A single histidine occurs in the target, PurS, a subunit of phosphoribosylformylglycinamidine synthase from Chloroflexota. It lies in a strand near the C terminus, just ahead of a run of alternating aromatic and charged residues.

Target sequence: MELNMQIKANIYISLKPSVSDPQGLTISQSLQQLGFNGINSVRAGKYIEVTIESPSMKYAEDEINQMCEKLLANPIIEHYKFDLIASD

The binder is an antibody Fv, which starts as: VH: EVQLQQSGPGLVKPSQTLSLTCAISGDSIRKYRTIWNWIRQSPSRGLEWLGRTILKDEWQNDYAVSVKSRITINPDTSKNQFSLQLNSVTPEDTAVYYCARIDGEIYNGQAVYSVDVWGQGTMVTVSS VL: QAVVTQPASVSGSPGQSITISCTGTSSDVGGYNSISWYQQHPGKAPKLIIYEVSKRASGISYRFSGSKSGNTASLTISGLQAEDEANYYCSSLGDTLSFGGGTKVTVL

Predicted starting complex, target first:
Amino acid sequence: MELNMQIKANIYISLKPSVSDPQGLTISQSLQQLGFNGINSVRAGKYIEVTIESPSMKYAEDEINQMCEKLLANPIIEHYKFDLIASD
Amino acid sequence: EVQLQQSGPGLVKPSQTLSLTCAISGDSIRKYRTIWNWIRQSPSRGLEWLGRTILKDEWQNDYAVSVKSRITINPDTSKNQFSLQLNSVTPEDTAVYYCARIDGEIYNGQAVYSVDVWGQGTMVTVSS
Amino acid sequence: QAVVTQPASVSGSPGQSITISCTGTSSDVGGYNSISWYQQHPGKAPKLIIYEVSKRASGISYRFSGSKSGNTASLTISGLQAEDEANYYCSSLGDTLSFGGGTKVTVL
């Protein structure tokens, strides 16, 4: 009998709308040079997958929130969101 | 991306059971804070929520009072599907039936809910 | 069924702004921030446009905005275009999911 379940977190991190995005700007300029003419803006972000073992989905949710707050996202300039999927 | 594909017969005789299935692609039925719903639409009643199933520690079902005595919603995790059974149908049950996902994403520490994905709809006619 | 009231129809000319109201009570629209708006073209399933009162769904134009005051939620469509002609529904998510009766938007 297992005490924990395995949980996958799909984590999406993006810059807040008011924050400048030099990578996005550079990508936008390069795409325009390649002939993509309808571009109004480009914003780049991160996608992170974390697999953890946890006694419950609620406990896992709290742990992933802490990972995002402490390391995975910069709360001054970024937003994060995630979903959790239990195995079994 | 995420799609809900409905299947089931479009014609059901009075007093019989209406059975519909909603297959999920691009998402998992076991996703936390995700609510799987059945909704129907008719000219006389508009959009009407019928019920839901949700996985917490175990599956929990809630049904609208109007159909509570006749409805069953069953998740099938092995097929990534969920179903609707509505017993003892009458012509008043004639409607377009939709399955729909309420997605509860955690956004900066808060759960945010929206009905973001709908199935294509199934016209069900109850007639002799 | 619907606990929530919407006007039956609203019309506007191209380029104008229109607002659709969704009025309930303190125990549904007034009491919850899980307020959503849906667009439905004939023969199609509803499509989410606004959730959490004012957040736009992915891919939805900035022309769509939402707000709430007391027991009334509002959807505003600015810069009205022909493709905006459709039925619009609001919903409130509490213990159950409640829908408004729908509003037909006509573009003159």

All structures and all gains or losses in binding described here come from computation, and none has been checked by experiment. Binder residues carry H: for the heavy chain or L: for the light chain, and target residues have no prefix. Numbering runs sequentially along each chain and follows no antibody scheme. Each mutant is made from the best design so far and compared with it.

What does Y to K at position H:32, in CDR-H1, do to binding?

Prediction: Computed binding goes down. A flexible, positive side chain replaces an aromatic ring, but neither the starting design nor the mutant can be placed reliably on the target, so no contact explains the loss.

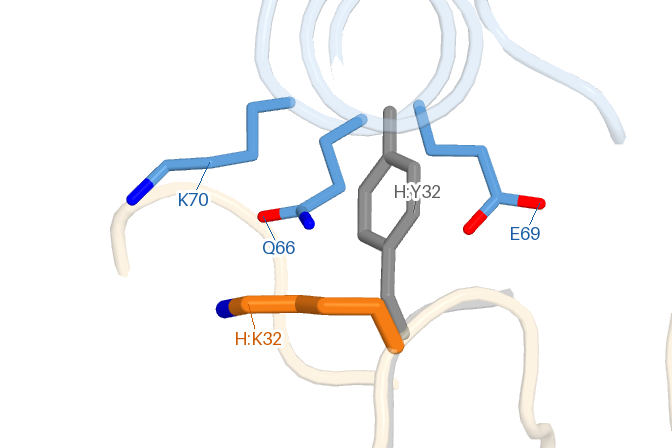
Y to K at position H:32, with the old binder laid onto the new pose, showing the old side chain in gray, the new one in orange and target Q66, E69 and K70 in blue. Throughout, dashed lines are the polar contacts of just the one model drawn; some don't hold up in repeat predictions, and the text doesn't count them.

What about Y to F at position H:32?

Prediction: The mutant ranks about the same and is not kept. Its pose is also uncertain, though the comparison with lysine suggests that the ring matters more than its hydroxyl.

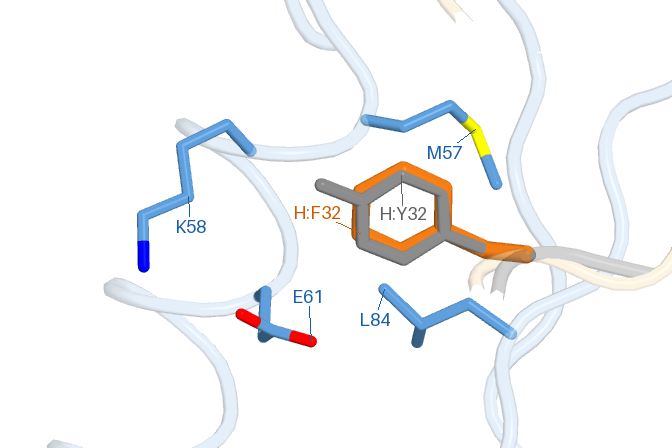
Y to F at position H:32, with target M57, K58, E61 and L84.

How does CDR-H3 respond to I to L at position H:106, Y to F at position H:107 and G to A at position H:109?

Prediction: Together they are predicted to weaken binding. Each is chemically modest, and without a dependable pose or separate mutants the cost cannot be assigned to any one.

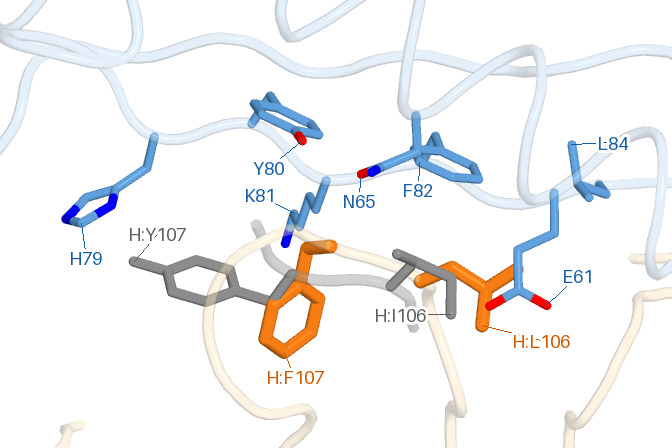
I to L at position H:106 and Y to F at position H:107, with target residues including E61, H79, K81 and F82.

What follows from S to L at position H:28, Y to E at position H:32 and I to V at position H:106?

Prediction: This mutant ranks lower. Losing the H:32 ring would fit the lysine result, but the mutations span CDR-H1 and CDR-H3, and there are no trustworthy contacts to separate their effects.

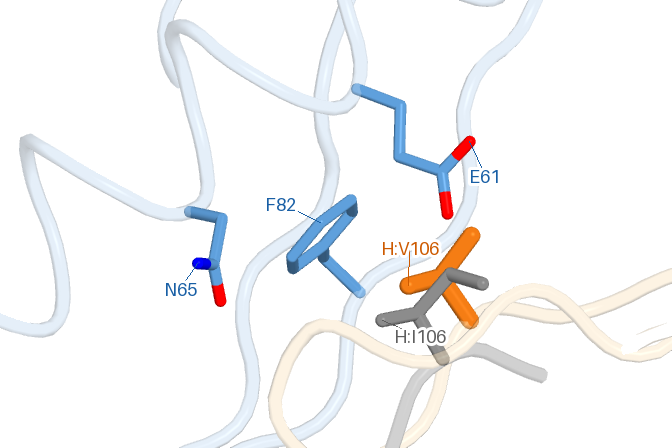
I to V at position H:106, with target E61, N65 and F82.

How does Y to N at position H:32 fare?

Prediction: The mutant is predicted to bind more weakly, again without a settled pose. Since lysine and asparagine both lose ground and phenylalanine does not, the position seems to prefer an aromatic side chain to a polar one.

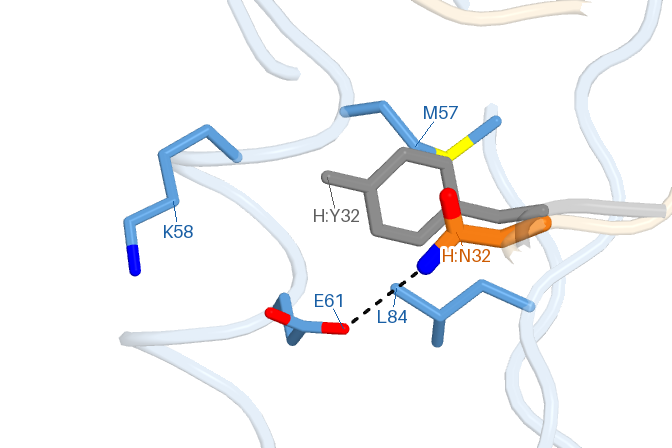
Y to N at position H:32, with target M57, K58, E61 and L84.

What happens with R to N at position H:30, R to F at position H:33 and E to D at position H:105?

Prediction: The combination is computed to be unfavorable, and the starting design stays. CDR-H1 loses positive charge and an acid in CDR-H3 shortens. An acidic target might favor the arginines, but the placement is too uncertain to show it.

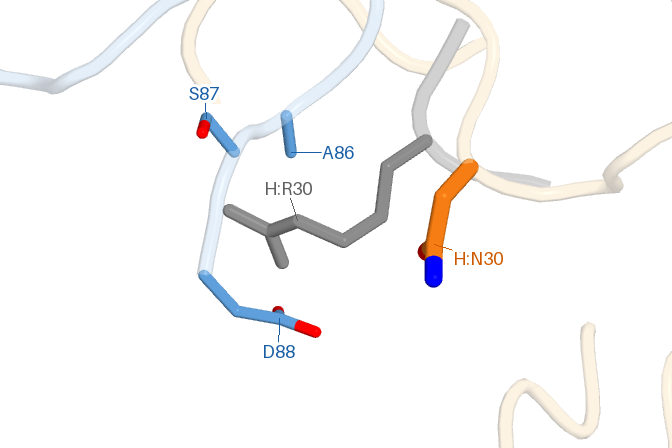
R to N at position H:30, with target A86, S87 and D88.

What is the effect of N to D at position H:108, in CDR-H3?

Prediction: The mutant is predicted to bind far more tightly and becomes the best design so far. A well-defined pose now appears. H:D108 hydrogen-bonds to target H79 and rests against it, pairs backbone to backbone with Y80, and makes a further hydrogen bond to the Y80 main chain. Aspartate has nearly the shape of asparagine, but its charged carboxylate is a stronger acceptor, which plausibly anchors the loop to this strand.

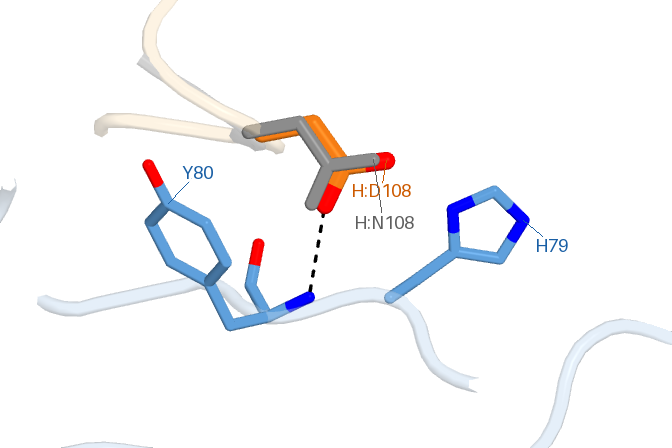
N to D at position H:108, with target H79 and Y80.

With H:D108 in place, what does Y to H at position H:107 do?

Prediction: Computed binding is essentially unchanged, and tyrosine stays. H:Y107 lies against target H79 and K81, whereas the smaller histidine keeps only K81. H:R30 also loses hydrogen bonds to the backbone of target A86 and S87. These losses apparently cost little overall.

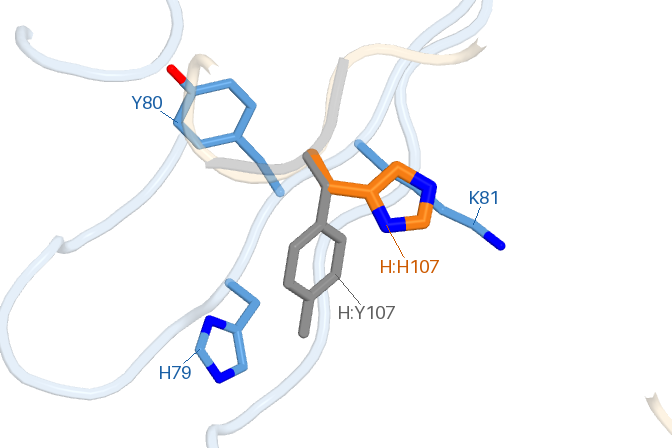
Y to H at position H:107, with target H79, Y80 and K81.

How does E to W at position H:105, in the same loop, compare?

Prediction: It is predicted to strengthen binding and is carried forward. The glutamate only grazes target K81 and F82, while tryptophan packs against K81, and H:K31 gains a salt bridge to target D83. A broad ring probably suits the long hydrocarbon stem of the lysine better than an acid that forms no salt bridge with it.

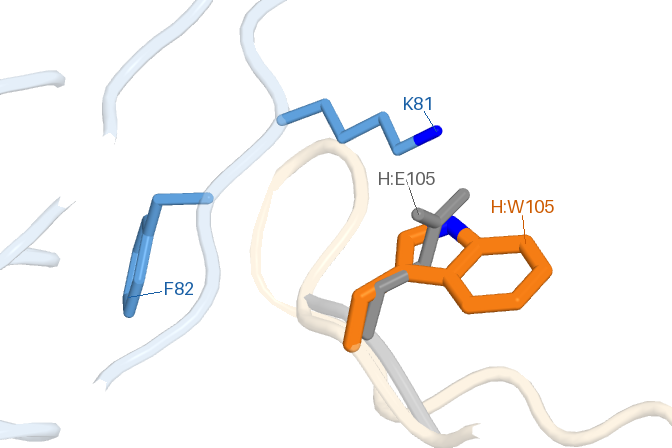
E to W at position H:105, with target K81 and F82.

What comes of I to V at position H:106 on its own?

Prediction: The ranking holds about level, so isoleucine stays. Both residues sit against target E61 and F82 and share a backbone hydrogen bond with F82, so the extra carbon of isoleucine appears dispensable.

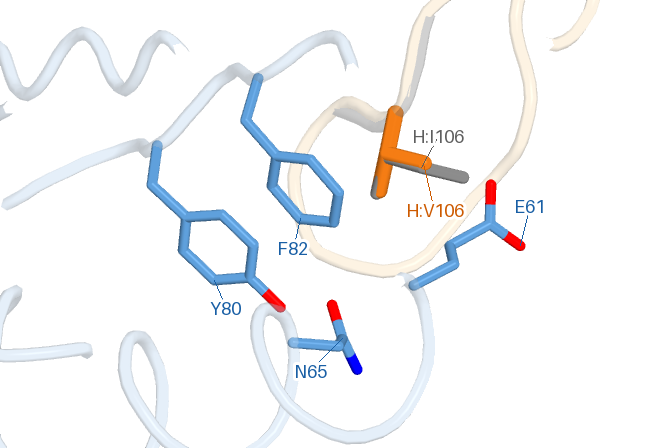
I to V at position H:106, with target E61, N65, Y80 and F82.

What if Y to K at position H:32 joins I to N at position H:106 and G to Y at position H:109?

Prediction: Computed binding goes down sharply, and the pose is no longer reliable. Beforehand, H:Y32 nestles against target M57, E61 and L84, H:I106 meets E61 and F82, and the backbone of H:G109 hydrogen-bonds to Y80. Polar replacements may spoil the packing, and a ring in place of glycine may crowd the loop, but their shares cannot be separated.

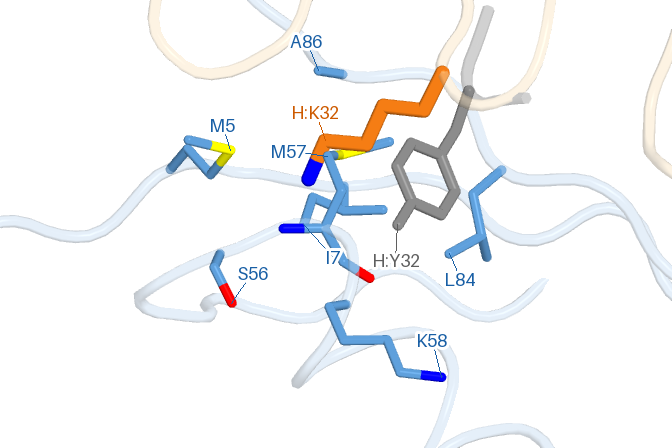
Y to K at position H:32, with the mutant laid onto the earlier design's pose, near target residues including M57, K58, L84 and A86.

In the light chain, what does S to Y at position L:34 do?

Prediction: The mutation is computed to be about neutral and is not kept. Neither side chain at this CDR-L1 position makes lasting contact with the target, which may be why the added bulk is tolerated.

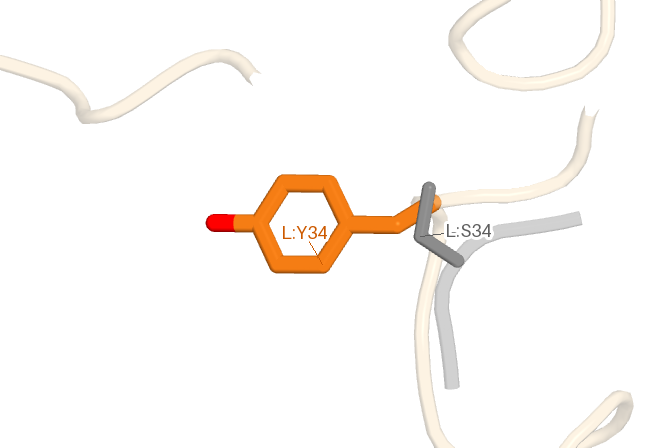
S to Y at position L:34, with no target residue close enough to draw.

How does Y to F at position H:113, in CDR-H3, turn out?

Prediction: The mutant ranks far lower. Neither residue steadily touches the target. Elsewhere, H:Y107 loses its packing against target H79, and H:W105 gains contact with F82. These shifts hardly explain so large a drop; perhaps the hydroxyl helps hold the loop in shape.

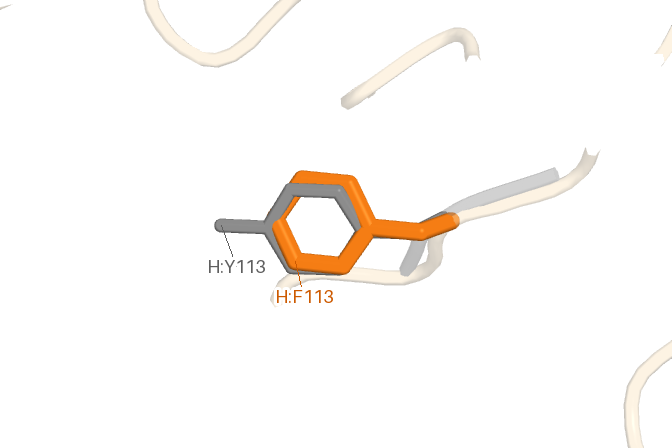
Y to F at position H:113, with no target residue close enough to draw.

What does Y to K at position H:107 bring?

Prediction: It is predicted to weaken binding. In the best design so far, H:Y107 both hydrogen-bonds to target H79 and leans on it. Lysine lies along target K81 instead, putting like charges near each other. That exchange may outweigh a new hydrogen bond from H:Y32 to target E61 and new packing of H:W105 against F82. Histidine also leaves H79 without a clear penalty, so the charge or the missing ring is the likelier cause.

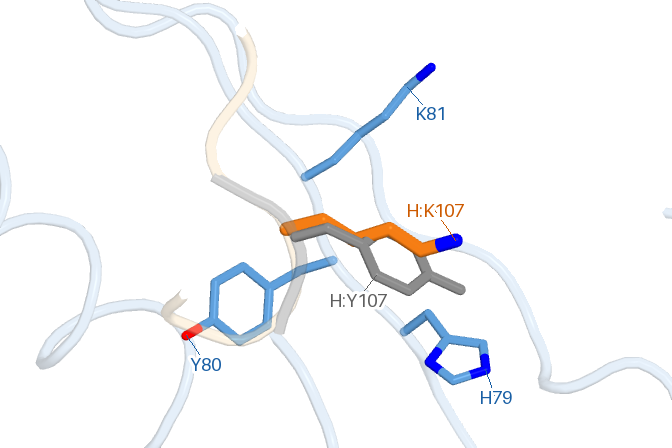
Y to K at position H:107, with target H79, Y80 and K81.

What results from I to G at position H:35, I to V at position H:106 and S to Y at position L:34?

Prediction: Computed binding goes up, and all three mutations are carried forward. H:V106 keeps the contacts of isoleucine, while H:35 and L:34 have no persistent target contact before or after. The gains lie elsewhere in CDR-H1: H:S28 now touches target I85, and H:R30 packs against A86 and pairs with its backbone. The other two mutations are neutral singly, so glycine may be letting CDR-H1 settle, but it is not tested alone and a joint effect remains possible.

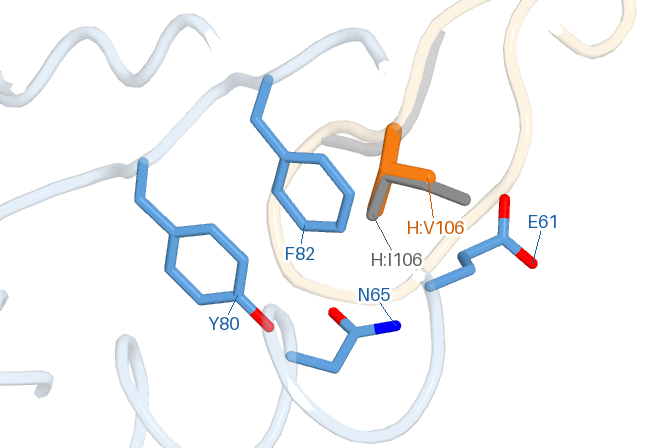
I to V at position H:106, with target E61, N65, Y80 and F82.

How does D to R at position H:103, in CDR-H3, affect this design?

Prediction: The mutant is predicted to bind much more weakly. Arginine forms a salt bridge with target D83 where aspartate has no stable contact, so the contacts do not explain the result. Reversing the charge near the already basic CDR-H1 may unsettle the binder's own loops.

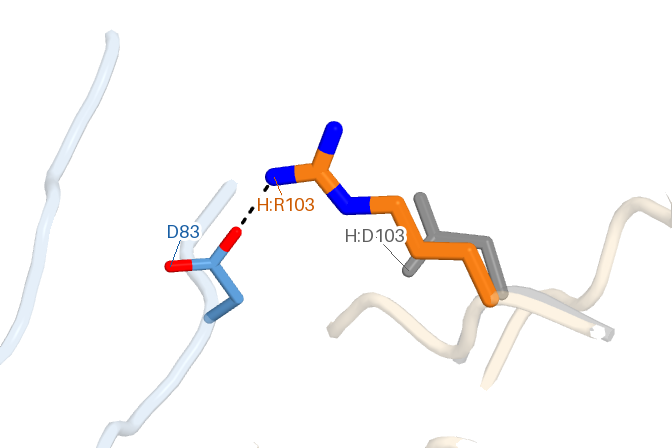
D to R at position H:103, with target D83.

What if D to R at position H:103 comes with V to E at position H:115 and L to M at position L:97?

Prediction: The set ranks lower than the best design so far. H:R103 again bridges to target D83, H:E115 in CDR-H3 only brushes K81, and L:97 in CDR-L3 still makes no steady contact. H:Y32 gains a hydrogen bond to target E61 and H:W105 reaches Y12 and F82, but H:S28 and H:K31 both lose I85. The drop is smaller than with the arginine alone, though neither added mutation can be singled out as the reason.

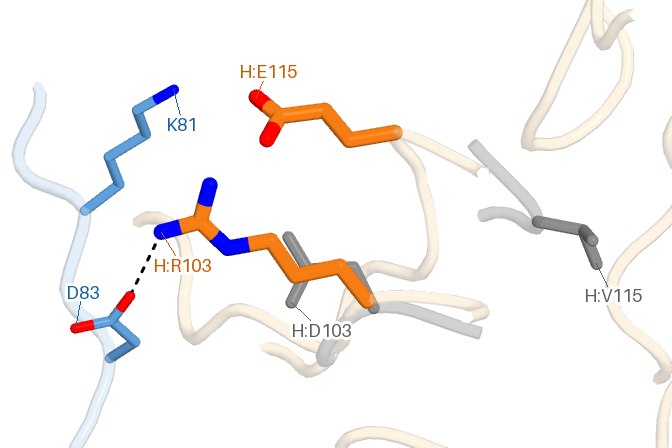
D to R at position H:103 and V to E at position H:115, with target K81 and D83.

What does V to E at position H:115 do alone?

Prediction: It is computed to be unfavorable, so valine stays. Neither residue holds a contact with the target, and H:W105 actually gains packing against target Y12, F82 and D83. The cost may lie within the antibody, where a charge replaces a nonpolar side chain near the base of CDR-H3.

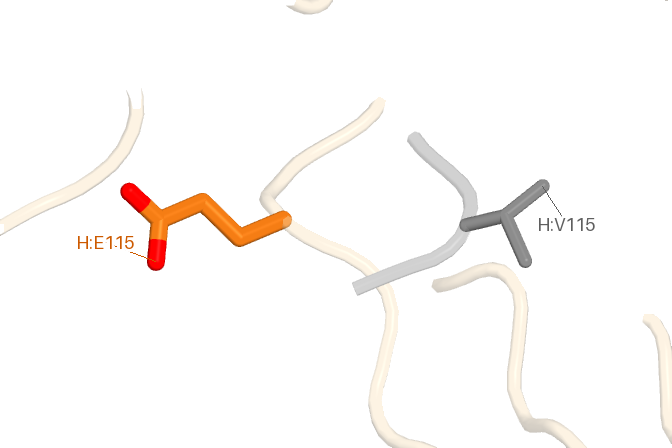
V to E at position H:115, with the old binder laid onto the new pose and no target residue close enough to draw.

The best design overall combines N to D at position H:108, E to W at position H:105, I to G at position H:35, I to V at position H:106 and S to Y at position L:34. It ranks far higher than the starting design, and its interface is modelled with confidence.

Final sequence: VH: EVQLQQSGPGLVKPSQTLSLTCAISGDSIRKYRTGWNWIRQSPSRGLEWLGRTILKDEWQNDYAVSVKSRITINPDTSKNQFSLQLNSVTPEDTAVYYCARIDGWVYDGQAVYSVDVWGQGTMVTVSS VL: QAVVTQPASVSGSPGQSITISCTGTSSDVGGYNYISWYQQHPGKAPKLIIYEVSKRASGISYRFSGSKSGNTASLTISGLQAEDEANYYCSSLGDTLSFGGGTKVTVL

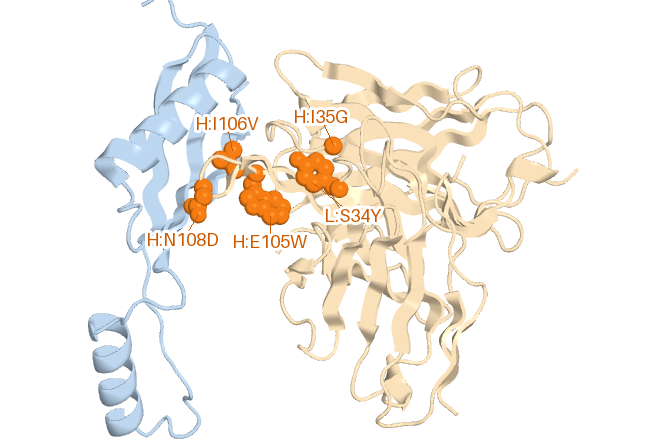
The whole final complex, with the target in pale blue, the binder in pale orange and the side chains that differ from the start as orange spheres.

The predictions favor a binder whose heavy-chain loops follow the target from H79 to D88, with backbone hydrogen bonds from H:108 to Y80, H:106 to F82, H:32 to L84 and H:30 to A86. In CDR-H3, the clearest preference is for aspartate at H:108, facing target H79. Around it, they favor tryptophan at H:105 against K81, isoleucine or valine at H:106 against E61 and F82, and a ring at H:107. In CDR-H1, an aromatic residue at H:32 covers target M57, E61 and L84, while H:R30, H:K31 and H:R33 form salt bridges with D88, D83 and E61, respectively. Glycine at H:35 is supported only together with its companion mutations.

The predictions argue against lysine or asparagine at H:32 and lysine at H:107, and H:G109 is safest left alone, although it is only changed in combinations. They also favor keeping H:D103, H:Y113 and H:V115. None steadily touches the target, yet the replacements tried lower computed binding, even one that adds a salt bridge.